Researcher: The target is the bacterial Killer protein: MIGTFRSKALKRLWDKAQEKGIKGDHLGRVKAILSMLAAADALKDLNVPGFYLHSLPGRKPVRHSMRITGNWRITFEWSEGAADKIDYEDYH

The starting antibody Fv, numbered sequentially along each chain, is: VH: QVQLKQSGPGLVQPSQSLSITCTVSGFPLSRVSIHWVRQSPGKGLEWLGVIGPKGKTYYNTPFTSRLSINKDNSKSQVFFKMNSLQSNDTAIYYCARSNARNRALFRYWGQGTLVTVSA VL: DILLTQSPVILSVSPGERVSFSCRASQSVTFRLHWYQQRTNGSPRLLIKYLEFLQDGIPSRFSGSGSGTDFTLSINSVESEDIADYYCQQSRNTPFTFGAGTKLELK

Co-folded model of the target and the binder:
């Protein structure tokens, strides 16, 4: 389930279908990940081959990561069936 | 286990009011939105309105003057009331759950309540 | 209001055939298009959420596709238990709206 966004670009994409601030070659993957977050009831539902769900070490509260391409990630906190503070990050 | 159970079928006279109780189990009513949808031969599936986690309501425009949705979180009950029924209000009335934030993704439905408005 | 137009009204097929259900929106619904099955005397059952994601417990013979305004539900090999009415529904804007449905029947 989608809760809150940290990334304003992801929020505009999800709420208004506005693509500004998302790299063009990321759009398909970003839309897929957001749709998975929206459809998921539990964190395990996001453990899809090729999306590389994993927890980021040393974070409080725990954050999770799903891969867009290269070093780009969608990251989020997960509690009570919702993804919160959803962000669009370059890990390089 | 998530369940929505509705009060039984109703025969309603013209101009009278309809009341349906949706009793929920398997989740706290304070964390979800409960929607009402009816199904009739003439209009098919028609969204009527919603009550959110904090009790805020939104009604489909044609129903704003005659529809009231309320809830009691402690009893896990949602109350649907519609006034001034006419024959074209004959339909099956459903309560349905969406997650918080008034998203209308209806994973869980009540069994439906057939309402017949006599001619 | 966003109008959802489903076609055809009735699909008649033999068991094992592939079928497709069409839904067209009067304006973009973004990703917020969902599909429901309704069997005789049953409540609607969520099949597919957000264009293409199968709800838990739905057989893999069901699939969804589309974008923006044009959407398709497919069954790649129809089984007798698939006899039902099928509805698309949008959740982008209030009032939330449904298509008029497509009836699937066996020859």
């Amino acid at each position: 389930m989608i809760g809150t966004f940290r990334s304003k670009a992801l929020k505009r994409l999800w709420d208004k279908a506005q693509e500004k601030g998302i790299k063009g070659d990321h759009l398909g993957r970003v839309k897929a990940i957001l749709s998975m977050l929206a459809a998921a009831d539990a964190l395990k539902d996001l453990n899809v081959p090729g999306f590389y769900l994993h927890s980021l070490p040393g974070r409080k509260p725990v954050r999770h990561s799903m891969r867009i391409t290269g070093n780009w990630r969608i990251t989020f906190e997960w509690s009570e069936g919702a993804a919160d503070k959803i962000d669009y990050e370059d890990y390089h | 286990q998530v369940q929505l159970k509705q009060s039984g079928p109703g025969l309603v006279q013209p101009s009278q009011s309809l009341s349906i109780t949706c009793t929920v189990s398997g989740f706290p009513l304070s964390r979800v939105s409960i929607h009402w949808v009816r199904q009739s031969p003439g209009k098919g599936l028609e969204w009527l309105g919603v009550i959110g986690p904090k009790g805020k309501t939104y009604y489909n425009t044609p129903f704003t003057s005659r529809l009231s949705i309320n809830k009691d979180n402690s009893k896990s009950q949602v109350f649907f009331k519609m006034n001034s029924l006419q024959s074209n209000d004959t339909a099956i009335y459903y309560c349905a759950r969406s997650n918080a934030r008034n998203r209308a993704l209806f994973r869980y439905w009540g069994q439906g309540t057939l309402v017949t408005v006599s001619a | 209001d966003i109008l959802l137009t489903q076609s055809p009204v009735i699909l008649s097929v033999s068991p094992g055939e592939r079928v497709s259900f069409s839904c067209r929106a009067s304006q973009s619904v973004t990703f917020r298009l969902h599909w429901y099955q309704q069997r005789t005397n049953g409540s609607p059952r969520l099949l597919i959420k957000y264009l293409e994601f199968l709800q838990d417990g739905i057989p893999s013979r069901f699939s969804g596709s589309g974008s923006g305004t044009d959407f398709t539900l497919s069954i790649n090999s129809v089984e007798s238990e698939d006899i039902a009415d099928y509805y698309c529904q949008q959740s982008r804007n209030t009032p939330f709206t449904f298509g008029a449905g497509t009836k699937l029947e066996l020859k």

Modeller: Every structure and outcome here comes from prediction, not measurement.

Researcher: In the binder's heavy (H:) and light (L:) chains, H:R101 touches the target's G3 and salt-bridges D84, H:R103 touches M1, and L:F31 lies against W14 and K31. Suppose H:R101F, H:R103P and L:F31K were present. Would this be a poorer binder?

Modeller: Yes, a far poorer one is predicted, with no reliable pose. Losing the salt bridge or the aromatic packing could be responsible, as could proline's backbone constraint.

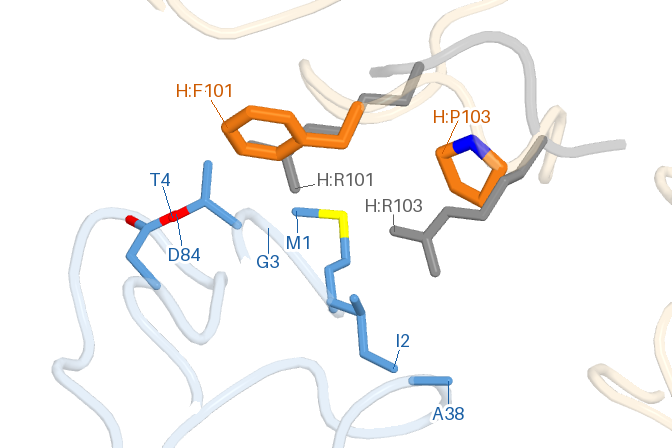
H:R101F and H:R103P near M1, G3 and D84, with old side chains gray, new ones orange and target residues blue. Each close-up shows one of several predicted models, with close polar atoms joined by dashes; the discussion ignores those that don't recur across predictions.

Researcher: H:N99 also touches M1. Does H:N99S with H:R101K and H:R103S favour or disfavour binding?

Modeller: Neither, as modelled, so the start remains the working design. The pose shifts: H:S99 hydrogen-bonds to A39's backbone, while H:K101 grazes M1 and H:S103 grazes A38. H:R97 replaces H:R107 as D41's salt-bridge partner, so gains may offset losses.

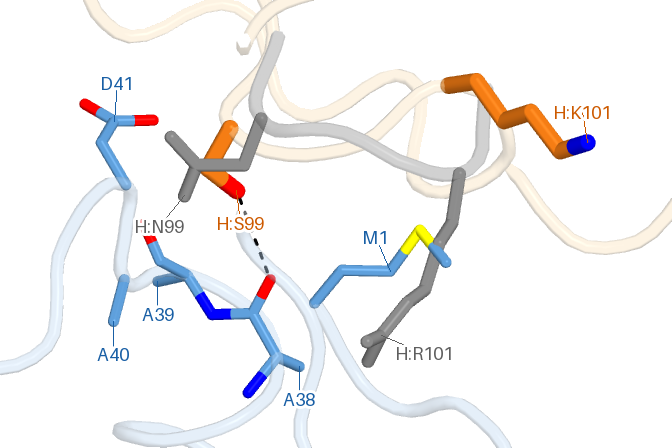
H:R101K and H:N99S near M1, A39 and D41, with the old binder overlaid on the new pose.

Researcher: H:R31 pairs with E80, H:R101 with D84, L:T30 touches A17, and L:K49 hydrogen-bonds to A39's backbone. Tighter or looser after H:R31N, H:R101S, L:T30E and L:K49I?

Modeller: Much looser, by prediction, and no dependable pose emerges. Removing three positive charges and adding a negative one probably suits this site's acidic residues poorly.

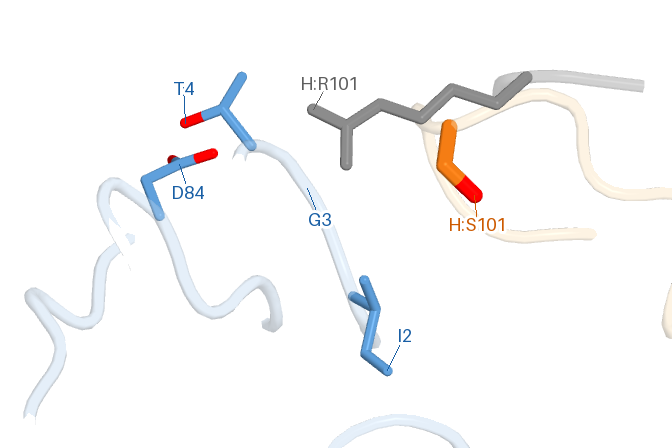
H:R101S near I2, G3, T4 and D84.

Researcher: L:V29, in CDR-L1, has no steady target contact. Does L:V29L raise, lower or preserve binding?

Modeller: It raises predicted binding and enters the working design. Leucine makes no steady contact either, so contacts don't explain the gain. Its extra bulk may support the loop carrying L:F31.

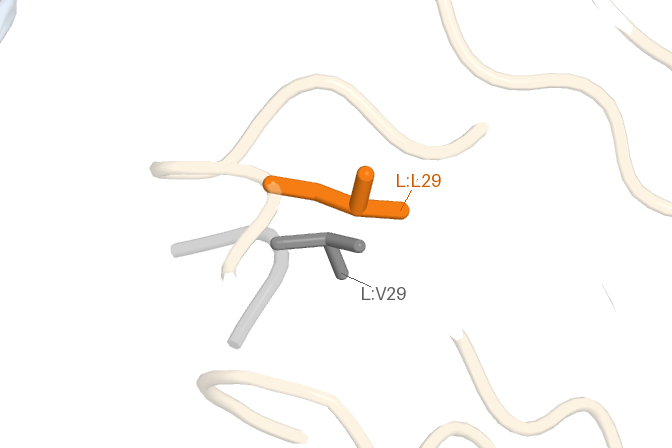
L:V29L, with no target residue close enough to draw.

Researcher: H:R101, in CDR-H3, now touches A82 while pairing with D84. What's the verdict on H:R101L?

Modeller: Unfavourable, with weaker binding expected. Leucine finds no steady contact, and the pose shifts, breaking a salt bridge between L:K49 and D41. New contacts, including a hydrogen bond from H:N99 to D41, apparently don't compensate in this design.

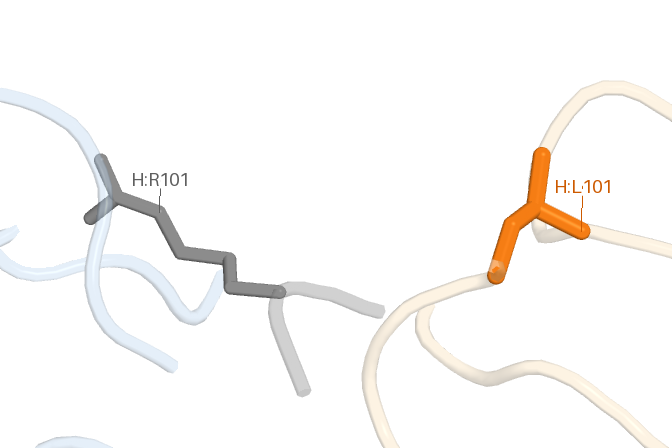
H:R101L, with the old binder overlaid on the new pose and no target residue close enough to draw.

Researcher: L:F31 meets W14 and K31, and L:K49 meets A39 and D41. In CDR-L2, L:Y50 covers W14, A38 and A39, and L:F53 covers S35, M36 and A39. Rate L:F31L, L:K49R, L:Y50W and L:F53Y together: helps, hurts or neutral?

Modeller: Hurts predicted binding badly, leaving no trustworthy pose. Each mutation keeps its broad chemical class, which suggests that these target helices demand a particular shape.

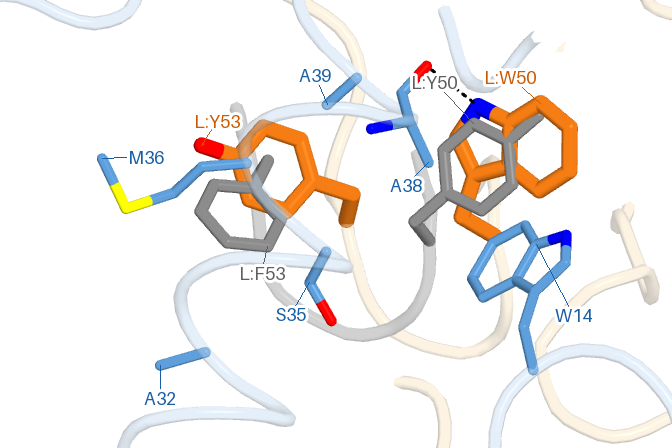
L:Y50W and L:F53Y near W14, S35, M36, A38 and A39.

Researcher: H:N99 touches M1, and L:R32 holds W14 and salt-bridges D15. H:P28 and L:S91 lack steady contacts. Would H:P28S, H:N99K, L:R32K and L:S91T make a poorer binder?

Modeller: No, a better one in the predictions, and it becomes the working design. H:K99 still touches M1. L:K32 keeps the packing and backbone hydrogen bond with W14 but loses the D15 bridge. L:T30 gains K31, and L:F31 gains L13 and L34. That broader packing may explain the improvement, though no single mutation can be credited.

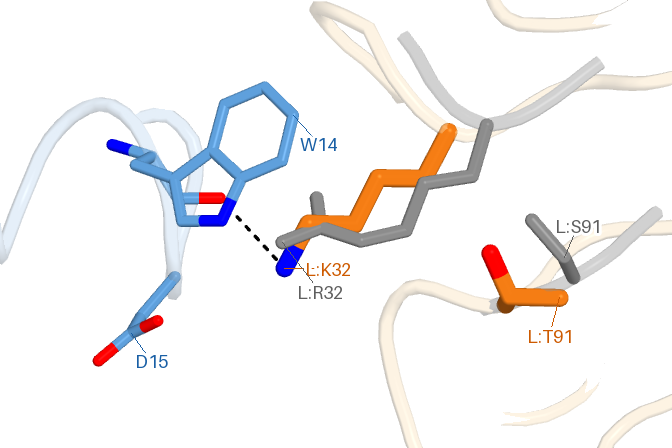
L:R32K and L:S91T near W14 and D15.

Researcher: L:S28 grazes A17, L:R92 brushes D15, K16 and A17, and L:Y50 covers W14, A38 and A39. Does L:S28K with L:Y50N and L:R92K favour or disfavour binding?

Modeller: It strongly disfavours computed binding, and the pose is uncertain. My suspect is L:Y50N, since a small polar amide hardly replaces a ring on that nonpolar patch, but this step doesn't isolate it.

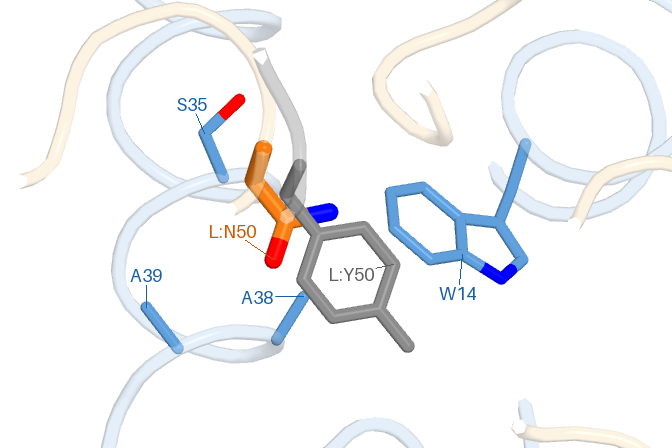
L:Y50N near W14, S35, A38 and A39.

Researcher: H:R101 now meets M1, A82 and D84. L:F31 nestles among L13, W14, K31, L34 and S35, and L:F53 covers S35, M36 and A39. Tighter or looser after H:R101F, L:F31N and L:F53E?

Modeller: Far looser, as modelled, in a different pose. H:F101 rests against M1, E80 and A82, but L:N31 and L:E53 hold nothing steadily. Polar side chains probably cannot supply the lost hydrophobic packing.

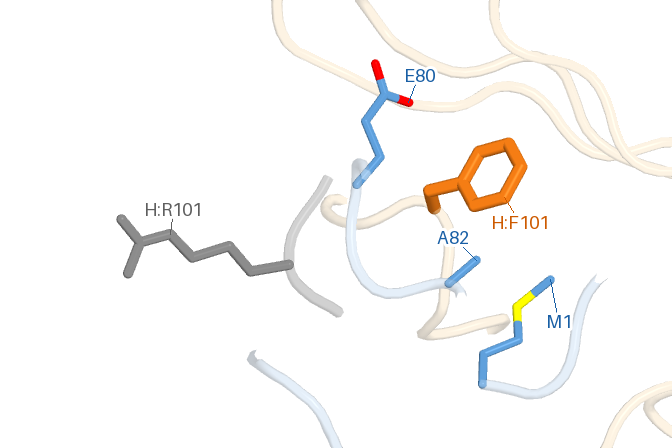
H:R101F near M1, E80 and A82, with the old binder overlaid on the new pose.

Researcher: The framework residue L:K49 touches A39, hydrogen-bonds to its backbone and salt-bridges D41. Does L:K49N raise, lower or preserve binding?

Modeller: It lowers predicted binding sharply. Asparagine still touches A39 but loses both polar interactions, presumably because it is shorter and uncharged. H:K99 picks up D41, yet the packing recently gained by L:T30 and L:F31 disappears.

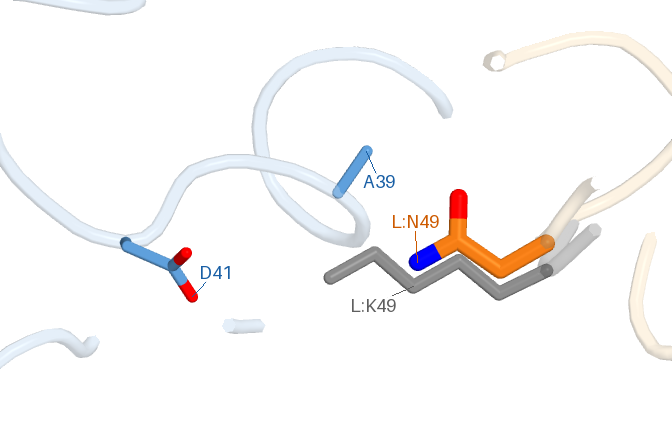
L:K49N near A39 and D41.

Researcher: H:N102 touches M1, while L:F31 and L:F53 lie against the helices. What's the verdict on H:N102L, L:F31L and L:F53Y?

Modeller: Very unfavourable, with much weaker binding predicted. H:L102 and L:Y53 keep their predecessors' contacts, L:L31 loses only L13, and H:K99 even gains a bridge to D41. The contacts don't explain so large a drop.

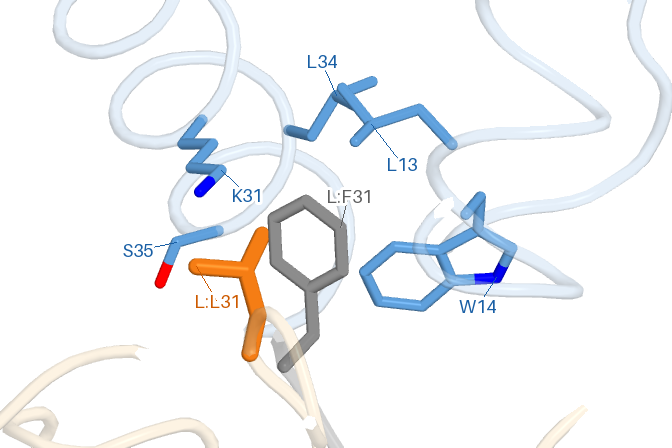
L:F31L among L13, W14, K31, L34 and S35.

Researcher: H:R101 still touches M1 and A82 and pairs with D84. Rate H:R101L on the present working design: helps, hurts or neutral?

Modeller: Neutral for predicted binding, so arginine stays. This time leucine rests against G3. The same mutation hurt earlier, suggesting that the value of the D84 bridge depends on the rest of the binder.

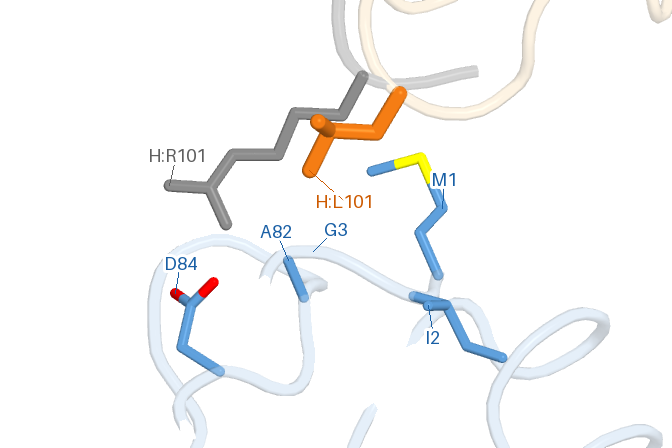
H:R101L near M1, G3, A82 and D84.

Researcher: Suppose H:R101F replaced that arginine, L:F31D replaced the ring beside W14 and L34, and L:L51A trimmed a residue without steady contacts. A poorer binder?

Modeller: Yes, far poorer by prediction, with no convincing pose. Burying aspartate among largely nonpolar neighbours is probably costly, although the other mutations may contribute.

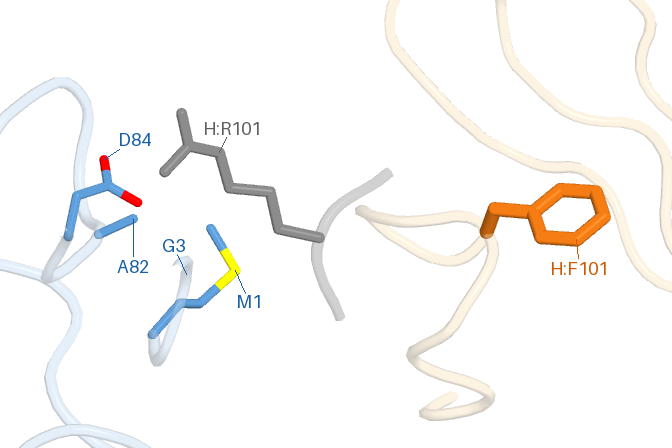
H:R101F near M1, G3, A82 and D84, with the variant overlaid on the earlier design's pose.

Researcher: H:Y58 in CDR-H2 and H:A100 in CDR-H3 lack steady contacts, while H:R101 meets M1, A82 and D84. Does H:Y58R with H:A100P and H:R101L favour or disfavour binding?

Modeller: It favours modelled binding, and all three join the working design. H:L101 lies against M1 and G3, while H:R58 and H:P100 make no steady contact. H:R101L alone was neutral on this background, so one or both companions probably matter, perhaps through proline stiffening the loop.

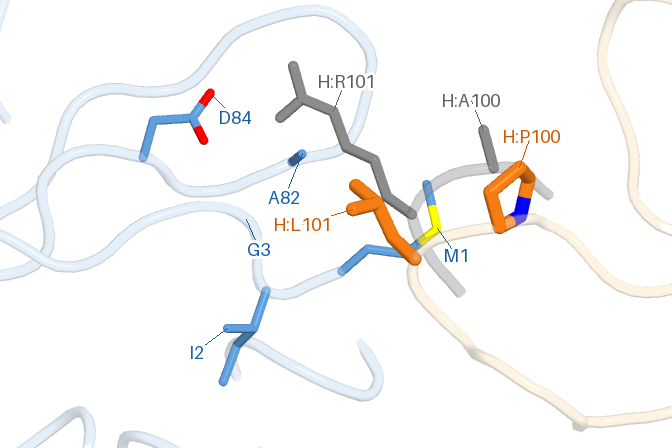
H:R101L and H:A100P near M1, G3, A82 and D84.

Researcher: L:L29 still has no steady target contact. Tighter or looser after reverting it with L:L29V?

Modeller: Looser, the predictions say, so leucine stays. Valine makes no steady contact either, but L:T30 loses K31 and L:F31 loses L13. That fits the idea that leucine positions its neighbours.

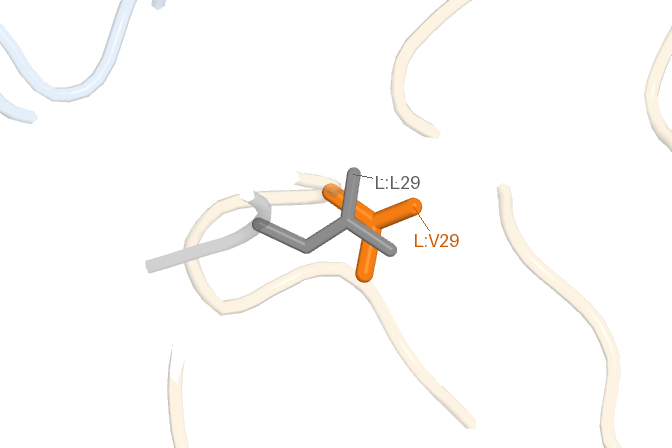
L:L29V, with no target residue close enough to draw.

Researcher: L:P95, in CDR-L3, also lacks steady contacts. Does L:P95Q raise, lower or preserve binding?

Modeller: It lowers expected binding and is dropped. Glutamine gains no steady contact, leaving the cause unclear. Proline may maintain the loop's shape.

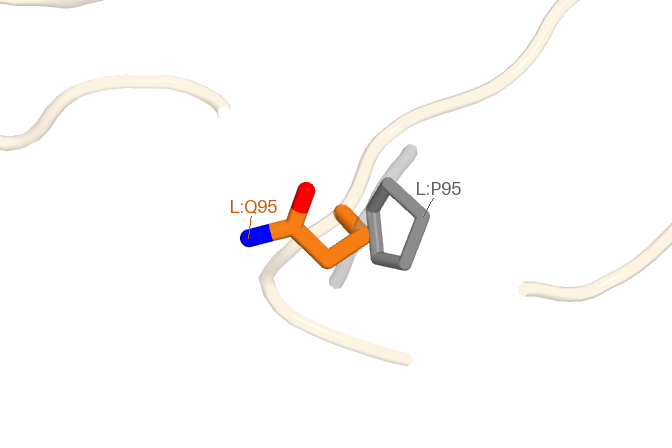
L:P95Q, with no target residue close enough to draw.

Researcher: Which design is best overall?

Modeller: The one carrying H:P28S, H:Y58R, H:N99K, H:A100P, H:R101L, L:V29L, L:R32K and L:S91T. Its interface is confidently modelled, and it is predicted to bind far better than the start: VH: QVQLKQSGPGLVQPSQSLSITCTVSGFSLSRVSIHWVRQSPGKGLEWLGVIGPKGKTRYNTPFTSRLSINKDNSKSQVFFKMNSLQSNDTAIYYCARSKPLNRALFRYWGQGTLVTVSA VL: DILLTQSPVILSVSPGERVSFSCRASQSLTFKLHWYQQRTNGSPRLLIKYLEFLQDGIPSRFSGSGSGTDFTLSINSVESEDIADYYCQQTRNTPFTFGAGTKLELK

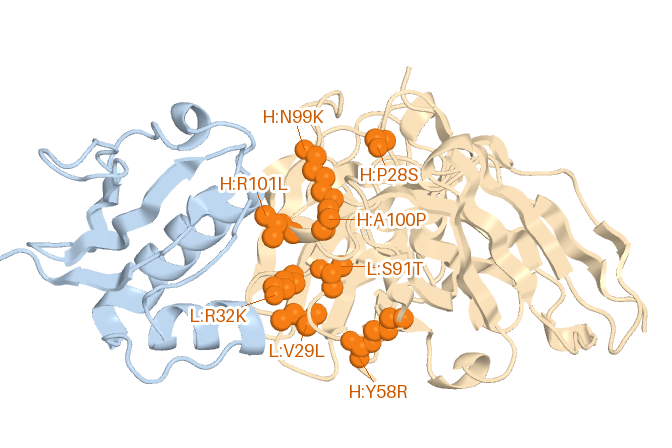
The final complex, with the target pale blue, the binder pale orange and side chains that differ from the start as orange spheres.

Researcher: What does this target want from a binder?

Modeller: The predictions favour aromatic rings against its helices: L:F31 among L13, W14, K31, L34 and S35, L:Y50 over W14, A38 and A39, and L:F53 over S35, M36 and A39. Lysine or arginine at L:32 can hydrogen-bond to W14's backbone. Lysine is strongly preferred to asparagine at L:49, although the final model retains only its packing against A39. H:K99, H:L101 and H:N102 gather around M1, and in that setting the D84 salt bridge is dispensable. Behind the interface, keep L:L29 and L:P95.

Avoid polar or charged replacements for the three rings, and be wary even of conservative ones. Every step that changed a ring was predicted to bind far worse, though always with several mutations at once.